Client: This site is a stretch of beta strand where tyrosines and leucines lie among charged side chains. How does a nanobody cover the greasy parts while satisfying the polar ones?

The target is a SPOR domain-containing protein from Rhodobacterales: MTRNILTLSIVFLMATGLTATAQAACVAEYKAKRDNPLELYYNVAQISGPCTKANARAQLQAQLARQGLTLLKVLSVRNQ

The starting nanobody is: EVQLVESGGGLVQPGGSLRLSCAASGFTSGKAVMAWFRQAPGKEREGVSGISISDGSTYYADSVKGRFTISSDNAKNTVYLQMNSLRPEDTAVYYCARSDYISFHYFNENAYEYWGKGTLVTVSS

Structure prediction before any mutation:
């Protein structure tokens, strides 16, 4: 019983610890647009997962599409 | 073609006033954000004030609130920074910046595509 609890707790703590520490804020700066009428936007968003332009682009593209916006460019990503 | 020209810098005593101007030319968009940044010797450049040309909303750094006023004259494509009650720590090169993108991040330098050359403000006895 204690070995099973410890094994599960170790895995849970490692996953929790990794997700907690790995969720140090990744911030992306980006440009987007809305059409009809054309409006251009600069904004900043928090990104989950790997702090890379590729990951930020995929997340932002999906997120912005739900708001009727088109991602134009990811300018930067940085851990805070 | 696209140009931002600052003017109005100079030497002024503590407690004095200056008015900076930023004349913009070569722009066609009425939707813009403009801002003033400053850089003191040996320091990082910091945001001072910003204005949305489309709706007139304004922003100020805490260090200048109540002393500085940003305004625009859209007929002249010019933005102003009225600086009152000047202090020695306001000594810096002041830069005008502009973006054609709507932004609420007035003090993020990456929000701005266009920058002037700067005008020096010295506050000293």
């Amino acid at each position: 019983m204690t070995r099973n609890i410890l094994t599960l707790s170790i895995v849970f703590l490692m996953a929790t610890g990794l997700t907690a520490t790995a969720q140090a804020a990744c911030v992306a700066e980006y440009k987007a647009k809305r059409d009809n009428p054309l409006e251009l936007y600069y904004n900043v968003a928090q990104i989950s997962g790997p702090c890379t332009k590729a990951n930020a682009r995929a997340q932002l593209q999906a997120q912005l599409a739900r708001q009727g916006l088109t991602l134009l460019k990811v300018l930067s990503v940085r851990n805070q | 073609e696209v140009q931002l020209v600052e003017s109005g810098g100079g030497l002024v005593q503590p407690g004095g006033s200056l008015r900076l101007s930023c004349a913009a030319s070569g722009f066609t968009s009425g939707k813009a954000v403009m801002a003033w940044f400053r850089q003191a010797p040996g320091k990082e450049r910091e945001g001072v004030s910003g204005i949305s040309i489309s709706d007139g909303s304004t922003y100020y750094a805490d260090s200048v609130k109540g002393r500085f006023t940003i305004s625009s004259d859209n007929a002249k494509n010019t933005v102003y920074l009225q600086m009152n009650s000047l202090r020695p720590e306001d000594t810096a090169v002041y830069y005008c910046a502009r973006s054609d993108y709507i932004s609420f991040h007035y003090f993020n330098e990456n929000a701005y595509e266009y920058w002037g050359k700067g005008t020096l403000v010295t506050v000293s006895s």

Consultant: Burying hydrocarbon is generally favorable, but any polar group stripped of water needs a new partner. Every structure and binding effect here is computed, not measured. Numbering runs sequentially along each chain, without an antibody scheme.

The starting interface is mostly the binder's CDR3, home to all the positions we discuss from 100 to 113. Y101 rests against target K31, L40, Y41 and Y42, while I102 forms backbone hydrogen bonds with L40 and Y42. S103, H105, N108 and A111 gather around that same Y42. H105 hydrogen-bonds to target N43, N110 to target E29, and E113 forms a salt bridge with target K31. The binder's own K31, in CDR1, pairs with target E39.

Client: Each candidate is built on the incumbent, the best design so far, and compared with it. How does S103D+N110R fare?

Consultant: It underperforms in silico. The serine lies against target Y42 and the asparagine hydrogen-bonds to E29, but the candidate has no reliable placement. Arginine might seem suited to that glutamate, yet aspartate beside an aromatic ring could be costly, and their effects cannot be separated.

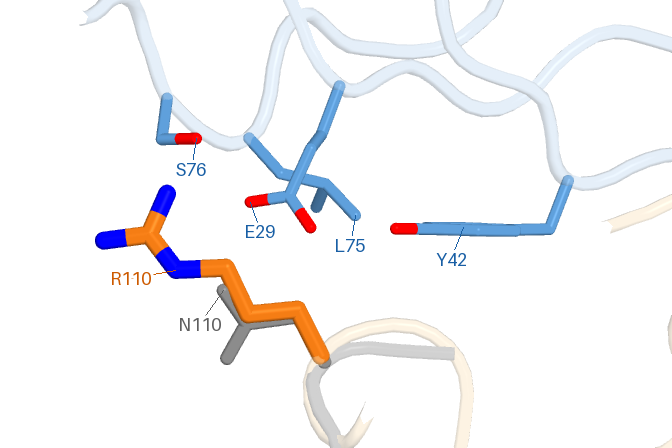
N110R laid onto the earlier pose near target E29, Y42 and L75, with the old side chain gray, the new one orange and target residues blue. In every panel, a dashed line is a polar contact in that particular model; some don't hold up in repeat predictions, and the text doesn't count them.

Client: What about Y101I+A111F?

Consultant: The pair is predicted to be harmful. It removes the ring lying across target K31 and L40 through Y42, and puts a bulky one where alanine meets Y42. No dependable binding geometry emerges, so lost coverage and crowding are only possible explanations.

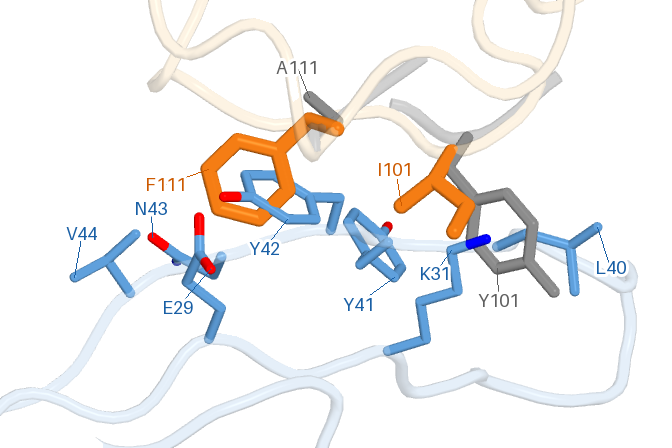
Y101I+A111F laid onto the earlier pose, with target K31, L40, Y41 and Y42.

Client: And Y101F+I102L?

Consultant: This candidate outperforms by a wide margin in silico and becomes the incumbent. F101 keeps the tyrosine's contacts and adds target L72. L102 retains the backbone hydrogen bonds and the contact with Y41, though it gives up isoleucine's contact with E39. Shedding the hydroxyl may let the ring settle into greasier surroundings, but the two mutations share the credit.

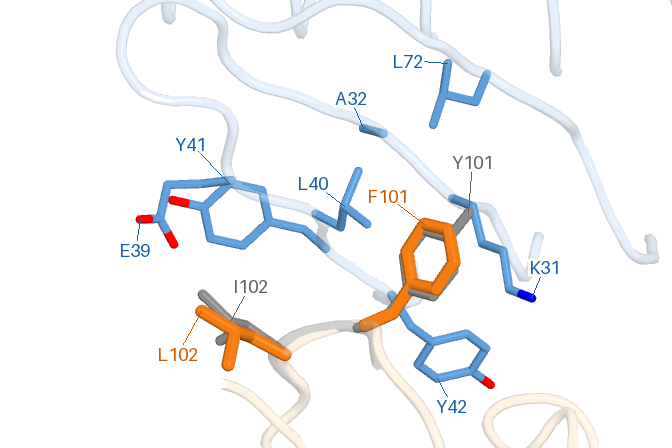
Y101F+I102L among target K31, E39, L40, Y41, Y42 and L72.

Client: What does S103T+N108R do?

Consultant: It is predicted to be very helpful, and both mutations carry forward. T103 stays against target Y42 and gains a hydrogen bond to its backbone. R108 trades asparagine's hydrogen bond to Y42 for a salt bridge with target E29, while lying along Y42 and V44. Arginine plausibly suits this spot because its long stem covers hydrophobic surface and its tip reaches the acid.

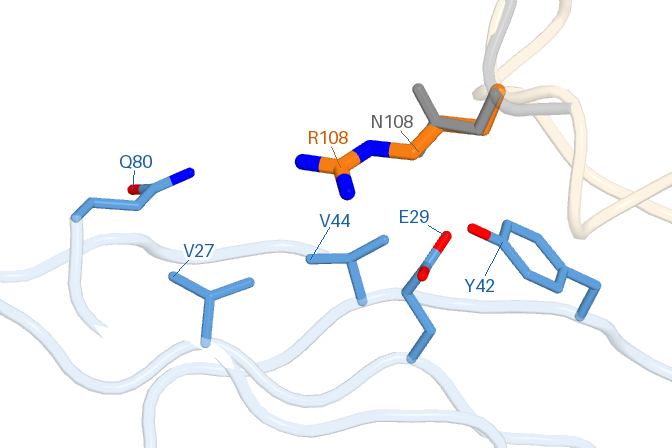
N108R beside target E29, Y42 and V44.

Client: Suppose we take L102I+R108F.

Consultant: That underperforms the incumbent in silico. Isoleucine keeps leucine's backbone bonds and its contact with target Y41. Phenylalanine still covers Y42 and V44, but cannot pair with E29. The missing salt bridge is the likelier cause, although the mutation at 102 may contribute.

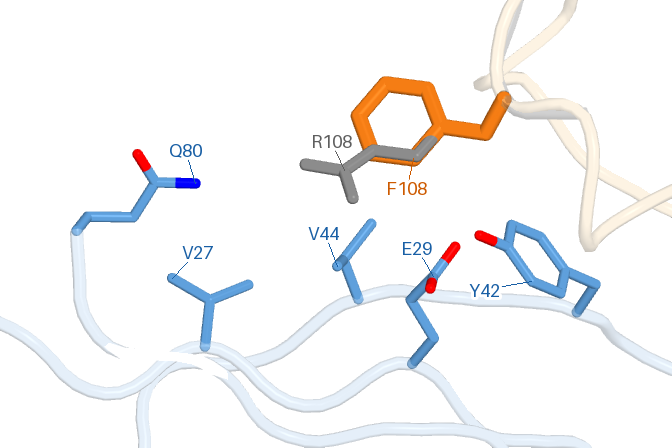
R108F near target E29, Y42 and V44.

Client: How about D100E+E113D?

Consultant: These are predicted to be harmless, with no clear gain, so the incumbent stays. Either acid at 100 only grazes target L40, and D113 keeps the salt bridge to target K31. With charge preserved, a small difference in length appears tolerable.

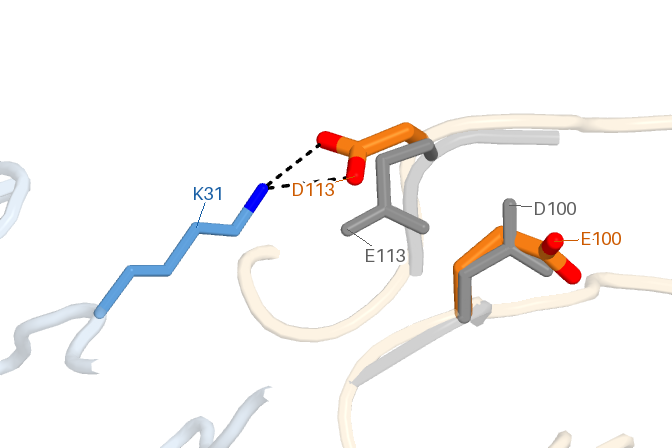
D100E+E113D, shown with target K31.

Client: What happens with F101Y+L102G?

Consultant: It underperforms badly in silico. The restored tyrosine touches target K31, L40 and Y41 but loses Y42 and L72. Glycine keeps the backbone bonds, yet has no side chain to offer Y41. T103 also loses its hydrogen bond to the Y42 backbone, suggesting that the disturbance spreads along the loop.

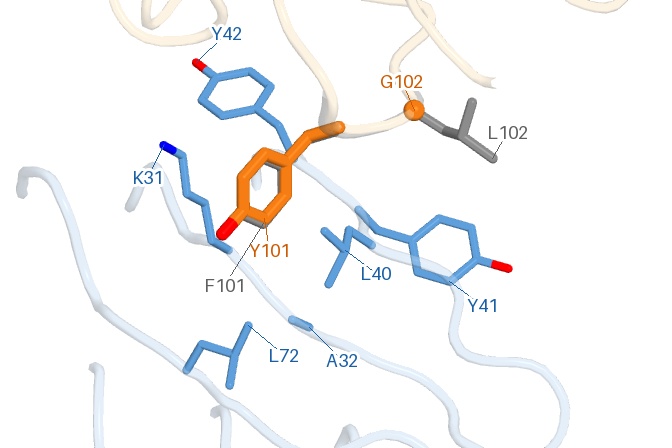
F101Y+L102G with target K31, L40, Y41, Y42 and L72.

Client: And H105V+N110L?

Consultant: The predicted harm is large. Histidine lies along target Y42, N43 and V44 and hydrogen-bonds to N43, whereas valine merely brushes them. L110 touches E29 and L75 but cannot hydrogen-bond to the glutamate. T103's bond to the Y42 backbone and R108's contact with V44 also disappear. The added greasy contact seems poor compensation for the lost polar ones.

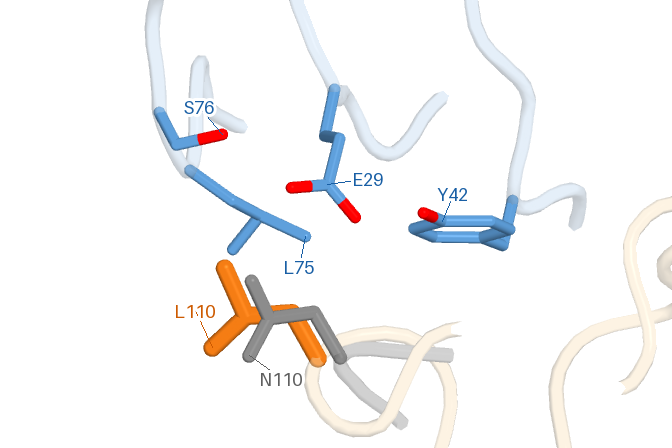
N110L beside target E29, Y42, L75 and S76.

Client: Where does F101I+T103R land?

Consultant: It underperforms severely in silico. The ring that reaches target L72 is gone, as is the hydroxyl beside the Y42 backbone. The candidate finds no convincing pose, so I can only suggest that isoleucine covers too little or arginine needs too much room.

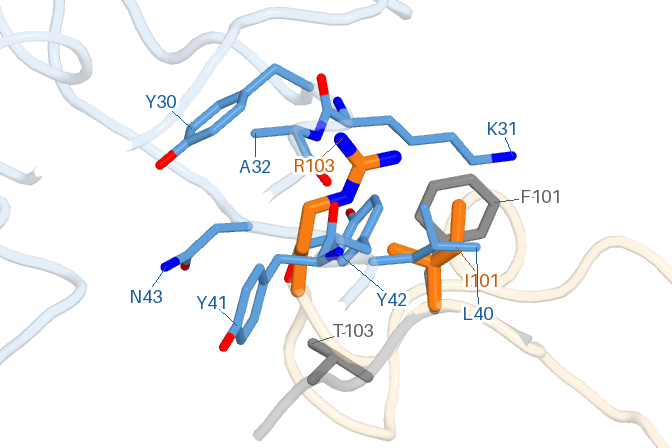
F101I+T103R laid onto the earlier pose, with target K31, L40, Y41 and Y42.

Client: What of F101Q+T103Y+N110H?

Consultant: Together they are predicted to be very harmful. A polar amide replaces the ring against target L40, Y41 and Y42, while larger rings replace the residues bonded to Y42 and E29. Any of these could disrupt the fit, and with the placement uncertain, none can be singled out.

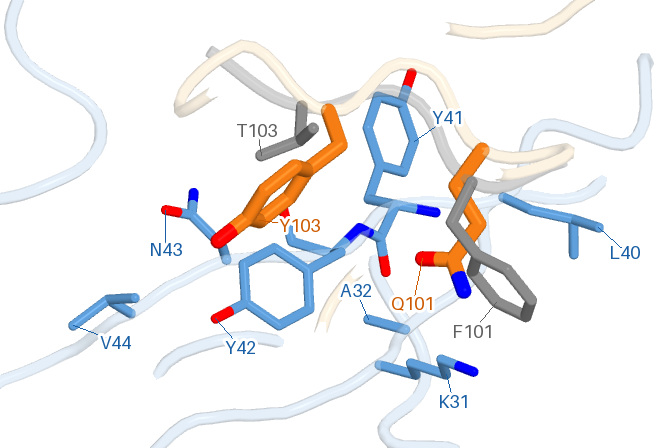
F101Q+T103Y laid onto the earlier pose near target K31, L40, Y41 and Y42.

Client: How does T103W+A111V compare?

Consultant: In silico, it underperforms by a long way. Threonine and alanine are both small residues touching target Y42, and both mutations add bulk. Crowding is a reasonable guess, though there is no trustworthy pose in which to check it.

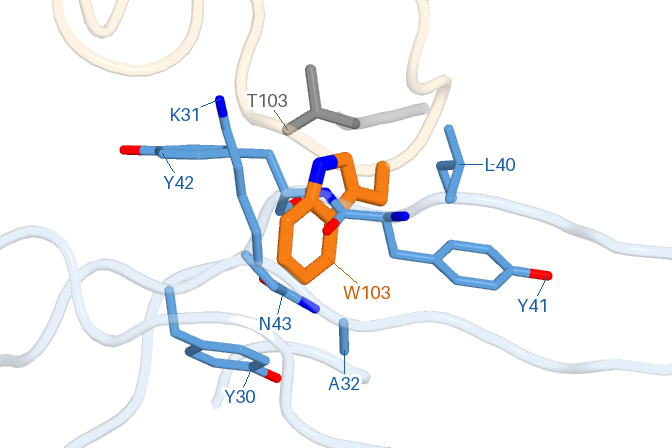
T103W laid onto the earlier pose beside target Y41, Y42 and N43.

Client: And L102G+F104Y?

Consultant: This one is predicted to be harmful. Glycine again preserves the backbone bonds to target L40 and Y42 while losing Y41. Neither ring at 104 makes a lasting target contact. That points toward the missing leucine, or glycine's extra flexibility, without excluding an indirect effect from 104.

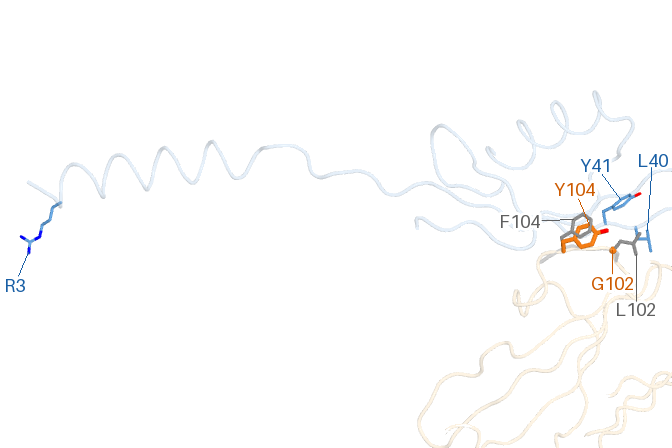
L102G+F104Y with target R3, L40 and Y41.

Client: What is the result for L102P+F104I?

Consultant: It underperforms heavily in silico. Proline touches target L40, but the backbone bonds to L40 and Y42 vanish, along with the Y41 contact. Proline lacks an amide hydrogen and restricts the backbone, which probably spoils the strand pairing. Binder K31 also loses its salt bridge to target E39, and position 104 still has no stable contact.

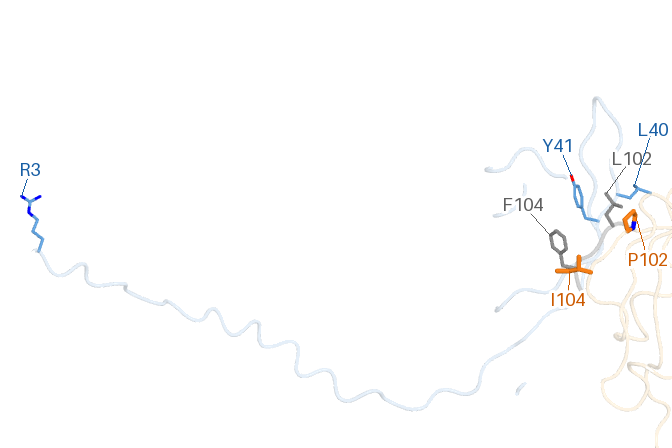
L102P+F104I with target R3, L40 and Y41.

Client: Consider D100Y+L102G.

Consultant: It is predicted to be strongly harmful, and its binding mode is unresolved. The aspartate only skims target L40, while the leucine covers Y41. Since the other candidates with G102 keep their backbone pairing, the bulky tyrosine or the lost charge at 100 may add to the trouble.

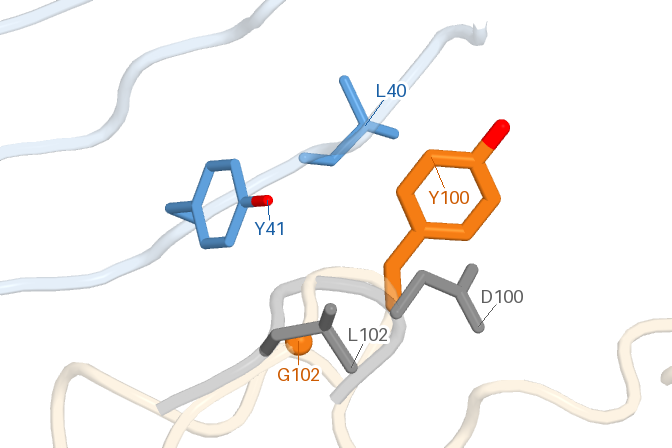
D100Y+L102G near target L40 and Y41.

Client: What about T103V+A111M+E113Y?

Consultant: The combination greatly underperforms in silico. Valine has threonine's shape without its hydroxyl, methionine needs more space beside target Y42 than alanine, and tyrosine cannot form the salt bridge to target K31. No credible pose is available to show which matters most.

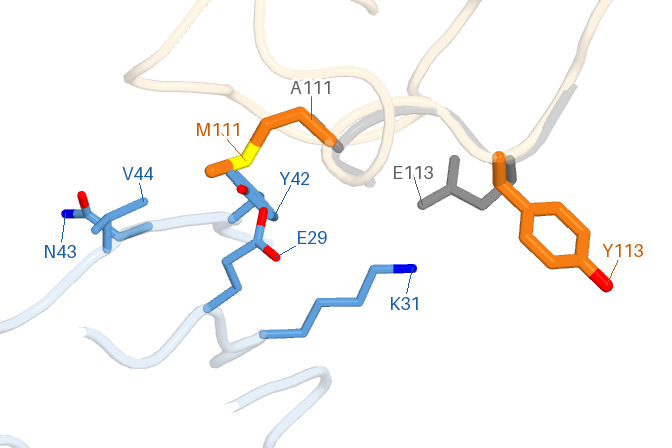
A111M+E113Y laid onto the earlier pose, with target E29, K31 and Y42.

Client: And T103G+N110E?

Consultant: That pair is predicted to be very harmful. Glycine loses the hydrogen bond to target Y42 and scarcely contacts it. E110 gives up target E29, perhaps through repulsion between the acids, and only brushes target K31 and L75. H105 also loses N43 and V44, and R108 leaves Y42, as though the whole loop loosens.

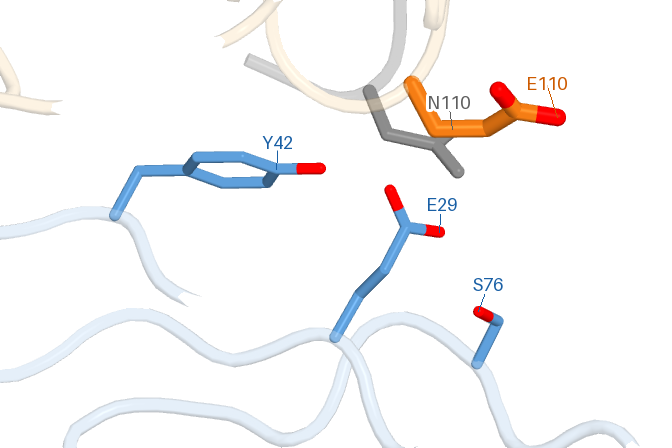
N110E near target E29, Y42 and S76.

Client: How does G30S+S52N+F104N fare?

Consultant: It outperforms in silico and becomes the incumbent. None of these binder positions, in CDR1, CDR2 and CDR3 respectively, touches the target consistently before or after, so the contacts do not explain the gain. A change in loop shape is conceivable.

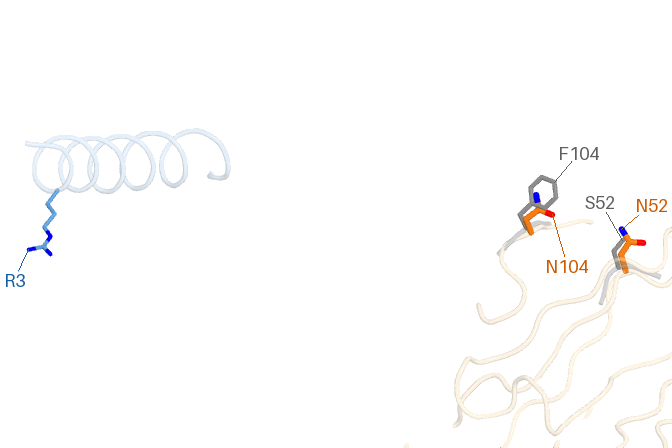
S52N+F104N, shown with target R3.

Client: Which design is best overall?

Consultant: The one we have just reached, carrying G30S+S52N+Y101F+I102L+S103T+F104N+N108R. It far outperforms the start in silico, and its interface is modelled with confidence.

Its sequence is: EVQLVESGGGLVQPGGSLRLSCAASGFTSSKAVMAWFRQAPGKEREGVSGINISDGSTYYADSVKGRFTISSDNAKNTVYLQMNSLRPEDTAVYYCARSDFLTNHYFRENAYEYWGKGTLVTVSS

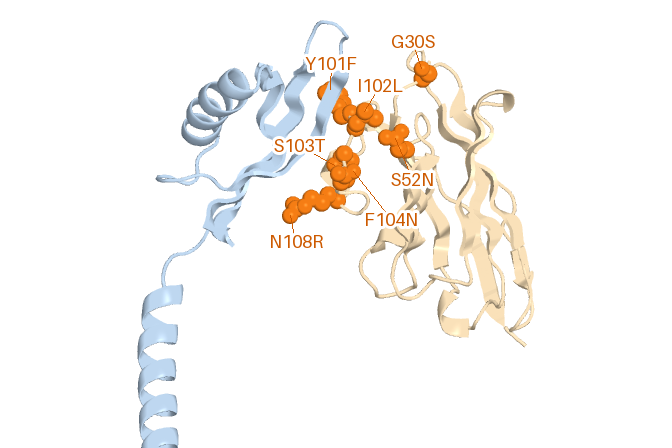
The whole final complex, with the target pale blue, the binder pale orange and side chains that differ from the start as orange spheres.

Client: So what does this target want from a binder?

Consultant: The predictions favor a CDR3 that pairs with the target backbone at L40 and Y42 and surrounds the Y42 ring. They favor phenylalanine at binder 101, reaching target L72, and leucine at 102, whose backbone does the pairing. Its side-chain contact with Y41 is not evident in the final model. Position 103 suits a small hydroxyl-bearing threonine, 105 a histidine bonded to target N43, and 111 a compact alanine.

Around that core, they favor polar partners: R108 and N110 for target E29, an acid at 113 for target K31, and binder K31 for target E39. Most mutations come in groups, so these preferences are inferences. The predictions argue against losing the ring at 101, glycine or proline at 102, bulk at 103 or 111, an acid at 110, and trading hydrogen bonds or salt bridges for hydrophobic contact alone.